Interviewer: The site on this HicB-like antitoxin from Sneathia mixes greasy methionines, leucines and aromatic rings with many acidic side chains. How does a two-helix minibinder satisfy both?

The target: MAKEVIYPVIVTLTEDNFYEVNIPDFNLELGAYGETIEEAMNMALEVVSTMIYETGKIPSPSKIKELQKGLKENQFVGIVSFNPDYEYSLIKQVYKNKMVSLPSWLIELAKNKNINCSQLLQQALKKELKIKSID

The starting binder: ERRERRREEQKEELEEQIKALEKLAKRMVKRMYERAEENQGGSDGRARERARRRVFRYRRLFRREIRRLREELQ

Structure prediction before any mutation:
Amino acid sequence: MAKEVIYPVIVTLTEDNFYEVNIPDFNLELGAYGETIEEAMNMALEVVSTMIYETGKIPSPSKIKELQKGLKENQFVGIVSFNPDYEYSLIKQVYKNKMVSLPSWLIELAKNKNINCSQLLQQALKKELKIKSID
Amino acid sequence: ERRERRREEQKEELEEQIKALEKLAKRMVKRMYERAEENQGGSDGRARERARRRVFRYRRLFRREIRRLREELQ
């Protein structure tokens, strides 16, 4: 199992009550933004994942304690957890064959209905693993 | 010559980062509009206005970062 890479980010609560996210390890001073902390952090993860995909580089993360030393009163450290095996696979869209055994009557019925078994299995696995859509 | 080659390599890397950021910005803006349309069915003016403000701020954020990176390219 590959280890997650933890990227600390600096979250600033603005006077307008929005959250701005600085992502230092990707040299993004204003890398994400949200009206709630959840929205801002979800966007920060998408930014990190996309930048890794487009550049092919996974930078070494900064140390959380170093970022904490310079925080202002309206700032805090957020955590972006990136799983390189999982995120890299999704970014590259690498498909591999998986052999499964199913009752023959079920296979015939699925064929008669033109059911896309691969797509259906993928959706079921994403739901079981609690993975949101990654379009 | 060695110095010039190194500058050329750094310039190429920075240009690739800028292109990746531009591609990200376009994709994120598209997704923001699609998400707003899915949630509302199209007639709620307040939700549409919130989505437009988010897109505006998001575009401004990425334009600022791209400008910063292009200045490093110089």

Designer: It sets L24 and M28 against the target's helix, with basic residues facing nearby glutamates. All structures and outcomes here are computed rather than measured. Each mutant alters the binder and is compared with the running best.

Interviewer: E13 grazes target K57, while R70 has no steady partner. Is E13Q/R70E expected to keep, gain or lose binding?

Designer: Likely to keep it. Neither new residue holds a contact, so the starting design stays.

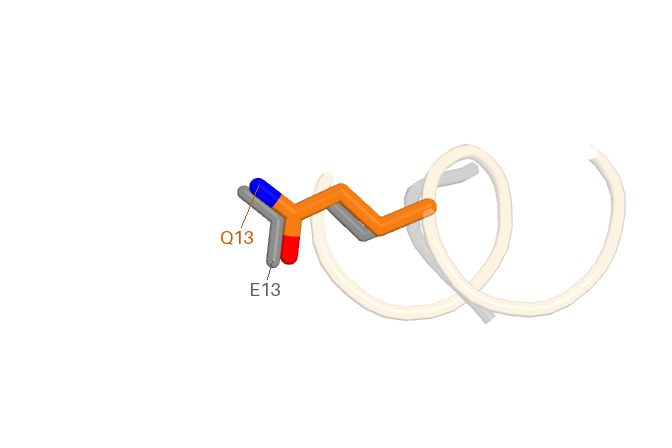
E13Q, with no target residue near enough to draw; close-ups show old side chains gray, new ones orange and target residues blue. Only one of the repeated predictions is pictured each time, with dashes for its possible hydrogen bonds; only those that persist from model to model count as bonds in the text.

Interviewer: Q17 brushes target M51 and T55; E16 makes no lasting contact. Suppose E16K/Q17I were introduced?

Designer: Binding would likely improve, and both mutations carry forward. I17 and binder L21 now pack on target M51. Covering that methionine plausibly helps, though K16 could also suit the acidic target.

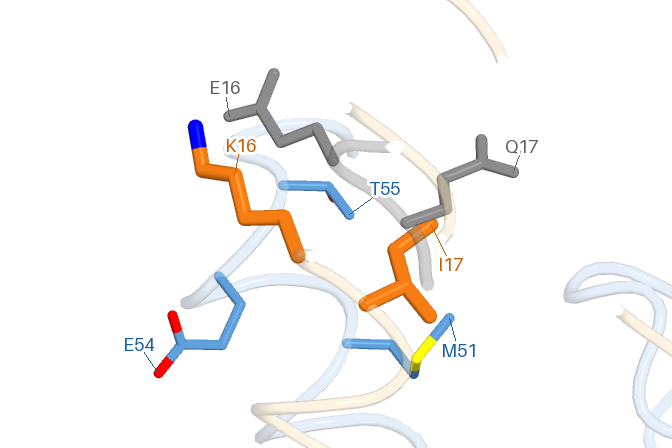
E16K/Q17I near target M51, E54 and T55.

Interviewer: E13 now pairs with target K57, and E72 hydrogen-bonds to target N27. R57 bridges to target D16 and E20 while lying on F18 and Y33. True or false: E13K/R57A/E72N would boost affinity.

Designer: False; predicted affinity falls, and no reliable pose emerges. Alanine can replace neither arginine's charge nor its packing, but the other mutations may share the blame.

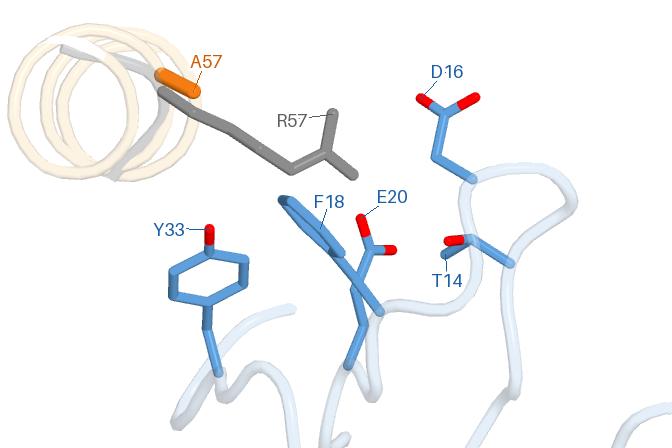
R57A laid onto the earlier pose, beside target D16, F18, E20 and Y33.

Interviewer: R27 hydrogen-bonds to target T50, and R31 pairs with target E46. Is R27H/R31E a gain, a loss or neutral?

Designer: A predicted loss, with the binder's placement uncertain. E31 would face a like charge, and the shorter histidine may not reach target T50.

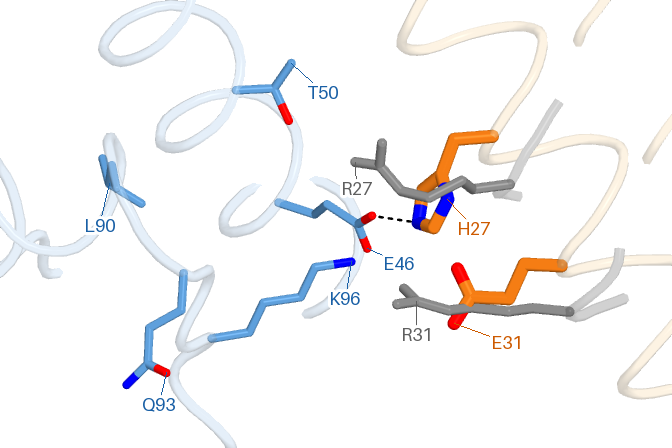
R27H/R31E, with target residues including E46 and T50.

Interviewer: E65 lies along the target's L28–L30 loop, hydrogen-bonding to its backbone, and R57 holds the acids and rings. If I introduce R57A/E65L, does binding go down?

Designer: Yes, it is predicted to drop, without a trustworthy pose. Neither replacement side chain can form hydrogen bonds, which may explain it.

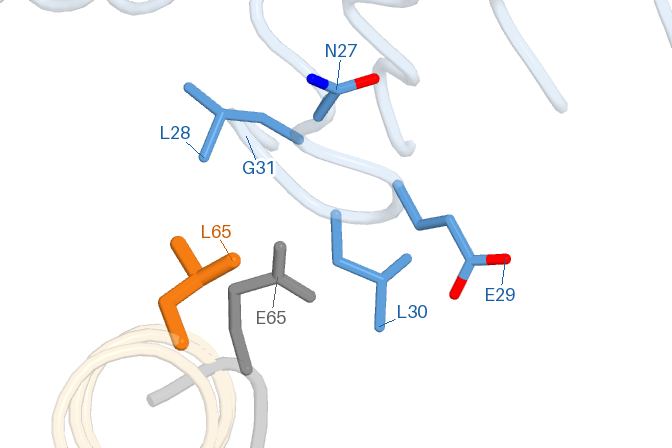
E65L beside target N27 through G31.

Interviewer: Would R31Y/E65F keep, gain or lose binding, given R31's bridge to target E46 and E65's hold on the loop?

Designer: Likely to lose it, and the pose is again unresolved. Both aromatics remove a charge, so lost polar contacts are a reasonable guess.

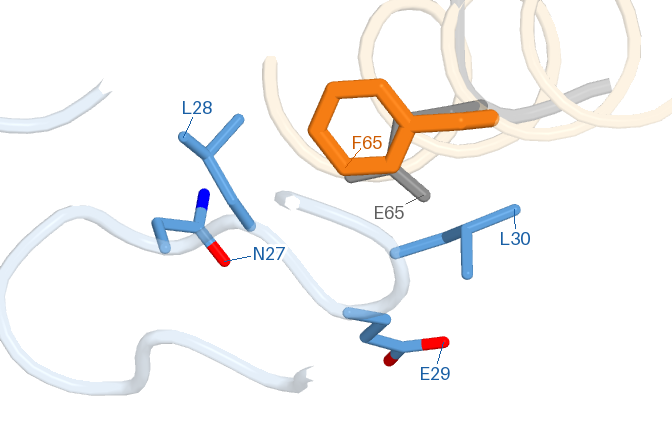
E65F laid onto the earlier pose, beside target N27 through L30.

Interviewer: L24 rests on target E46 and V47, and E65 is still on the loop. What would L24V/E65R do?

Designer: Probably little, so the running best stands. The binder shifts, V24 meets target V47, T50 and M51, and R65 hydrogen-bonds to the backbone of target N27. Another polar side chain can apparently serve at this loop.

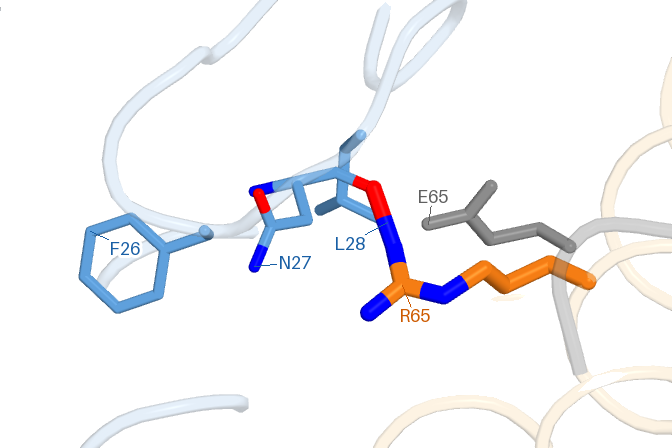
E65R near target F26, N27 and L28, with the old binder laid onto the new pose.

Interviewer: E13 bridges to target K57; R52 has no regular partner. True or false: E13Q/R52K would raise affinity.

Designer: True, modelled affinity rises, and both are kept. Q13 only skims target T55 and K57, but binder R54 and Y58 gain polar contacts with target E39. E13Q was in a neutral mutant earlier, so I can't credit it alone.

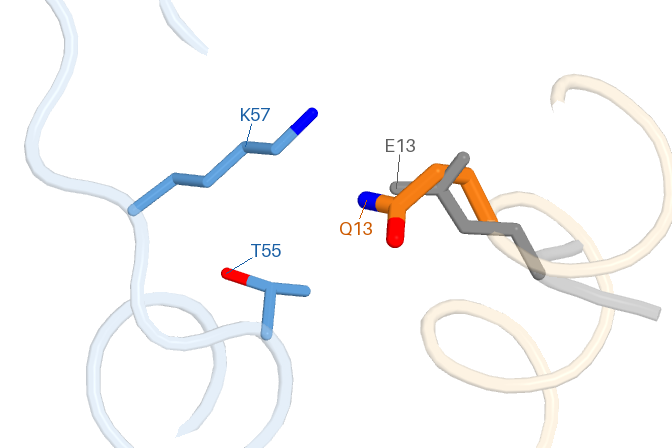
E13Q beside target T55 and K57.

Interviewer: A25 has no steady contact, F62 grazes target Y33, and E72 hydrogen-bonds to target N27. How would you label A25L/F62N/E72M?

Designer: A predicted gain, and the new running best. L25 and M72 lack stable partners, and N62 still only grazes that tyrosine. Binder L69 now packs on target L28, but the contacts explain little.

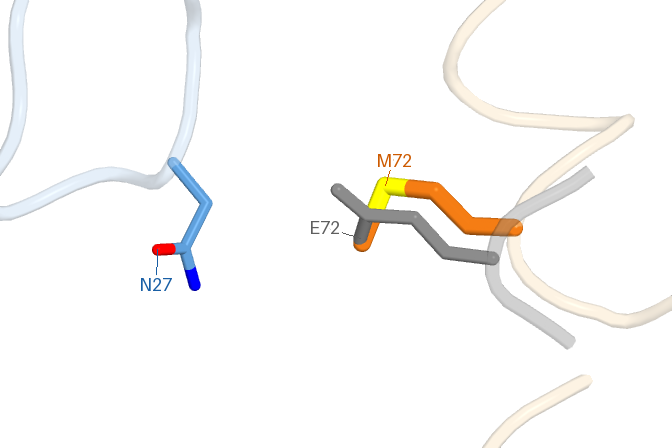
E72M near target N27.

Interviewer: Neither E22 nor N39 engages the target. With E22K/N39Y, does binding go down?

Designer: No, it is expected to hold steady. The replacements don't engage it either, and neither is adopted.

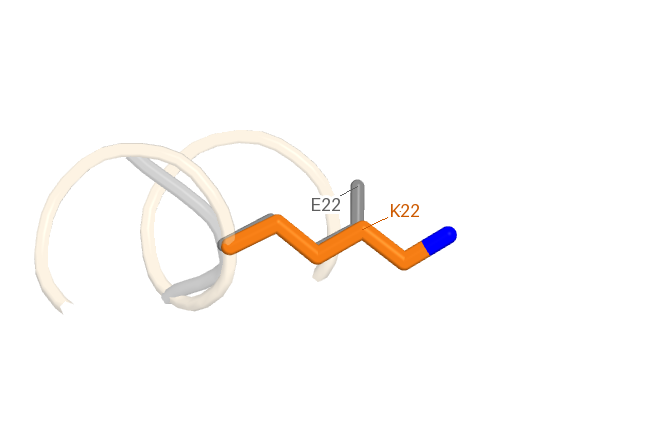
E22K, with no target residue close enough to draw.

Interviewer: L21 lightly touches target L28, while L61 packs on target F18, L30 and Y33. Should L21I/L61V keep, gain or lose binding?

Designer: Likely to lose it. I21 meets target T50 and M51, while V61 retains only target L30. The binder moves, and K23 and R31 lose their bridges to target E54 and E46. That shift may matter more than either side chain's own contacts.

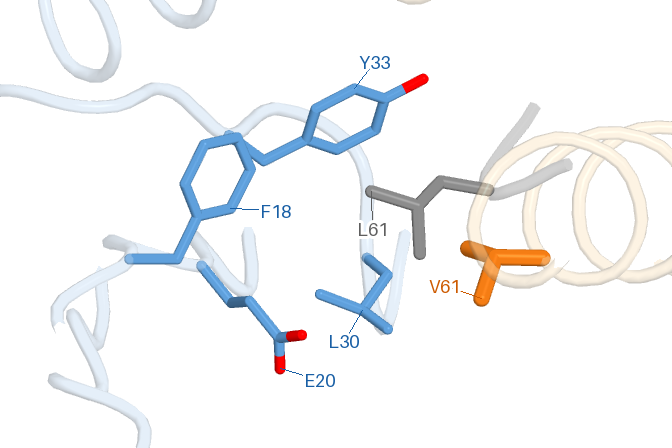
L61V with target F18, E20, L30 and Y33.

Interviewer: K23 pairs with target E54, and N62 brushes target Y33. Suppose we introduce K23S/N62I?

Designer: Binding would probably weaken sharply. Neither replacement holds a contact, the pose shifts, and binder R54 and R57 lose bridges to target E39 and D16. Serine is short and uncharged, so a lost anchor is plausible, though N62I may contribute.

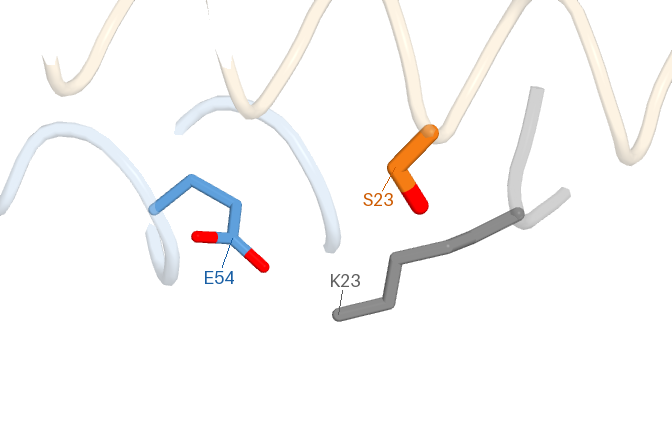
K23S opposite target E54.

Interviewer: L14 and N39 both lack steady contacts. True or false: L14I/N39Y would boost affinity.

Designer: True in the prediction, and both carry forward. Y39 just reaches target E35, while I14 has no partner. The binder resettles, with L24 on target M51 and K23 packed against target E54. N39Y brought no gain alongside E22K, so L14I or the combination may be responsible.

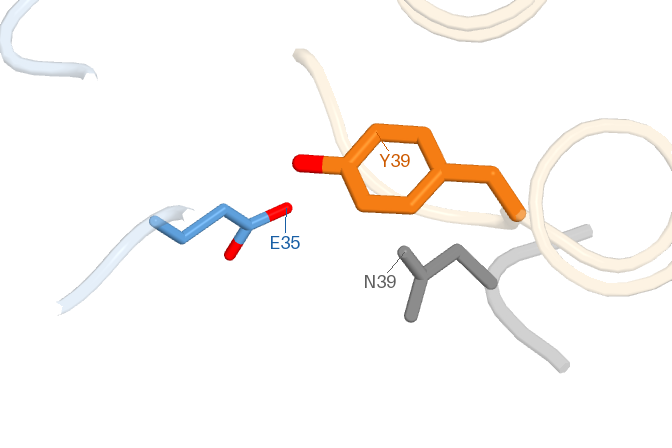
N39Y near target E35, with the old binder laid onto the new pose.

Interviewer: E15, E37 and R59 have no regular target partners. Gain, loss or neutral for E15R/E37K/R59Q?

Designer: Neutral, as modelled, so the running best stays. The new residues also remain unpaired; extra positive charge seems to offer little here.

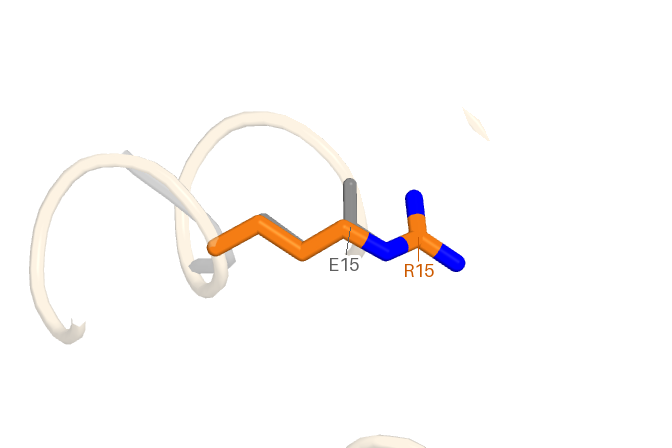
E15R, with no target residue within drawing range.

Interviewer: V55 grazes target Y33, and L61 now packs only on target L30. If I introduce V55L/L61V, does binding drop?

Designer: No, it is predicted to rise, and both are kept. L55 still grazes the tyrosine, V61 packs on target E29 and L30, and binder R54 gains a bridge to target E20. Valine may cost less now that leucine had already left the aromatic rings, but its partner mutation differs too.

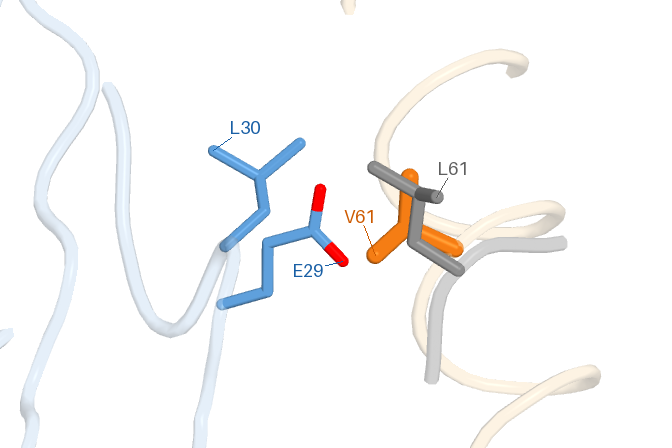
L61V against target E29 and L30.

Interviewer: L21 packs on target M51, M28 on target M43 and E46, and E65 now just brushes target N27. Is L21E/M28I/E65L expected to keep, gain or lose binding?

Designer: Likely to lose it. E21 lies against target L28 and M51, L65 meets that same leucine, and I28 only skims target Y33, M43 and V47. Binder R54 and Y58 lose their packing on target Y33. A charge amid greasy residues and looser packing at position 28 could both hurt.

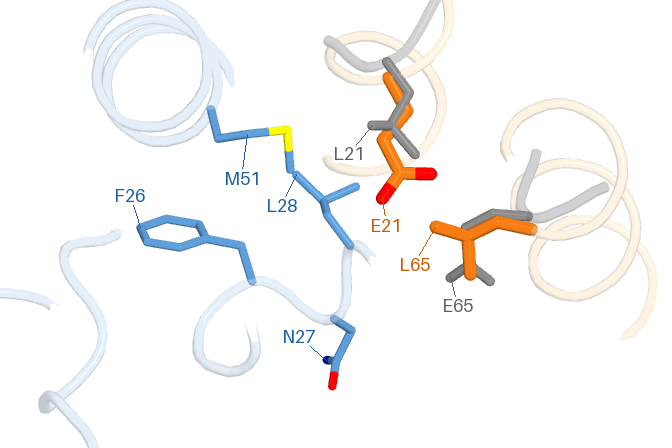
L21E/E65L near target F26, N27, L28 and M51.

Interviewer: Which design is best overall?

Designer: The one completed by V55L/L61V. It is predicted to bind far better than the start, with a confidently modelled interface.

Its sequence: ERRERRREEQKEQIEKIIKALEKLLKRMVKRMYERAEEYQGGSDGRARERAKRRLFRYRRVNRREIRRLREMLQ

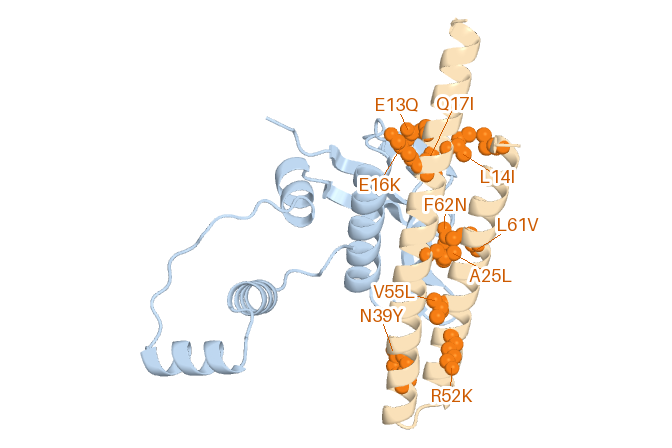
The final complex, target pale blue and binder pale orange, with side chains that differ from the start as orange spheres.

Interviewer: What does this target want from a binder?

Designer: The predictions favor a hydrophobic center edged with long, basic side chains. Binder L21, L24 and M28 cover target M43, V47 and M51, while Y58 and V61 lie on target L30, with Y58 also reaching target Y33. Around them, binder K23 pairs with target E54, R27 and R31 with target E46, and R35 with target E39. Binder R54 and R57 meet the target's acidic D16 and E20 patch, and N62 hydrogen-bonds to the backbone of target L30.

The predictions argue against shortening those basic residues or reversing their charge, placing an acid in the greasy center, or making position 65 hydrophobic. Since the mutations came in groups, each of those warnings is an inference.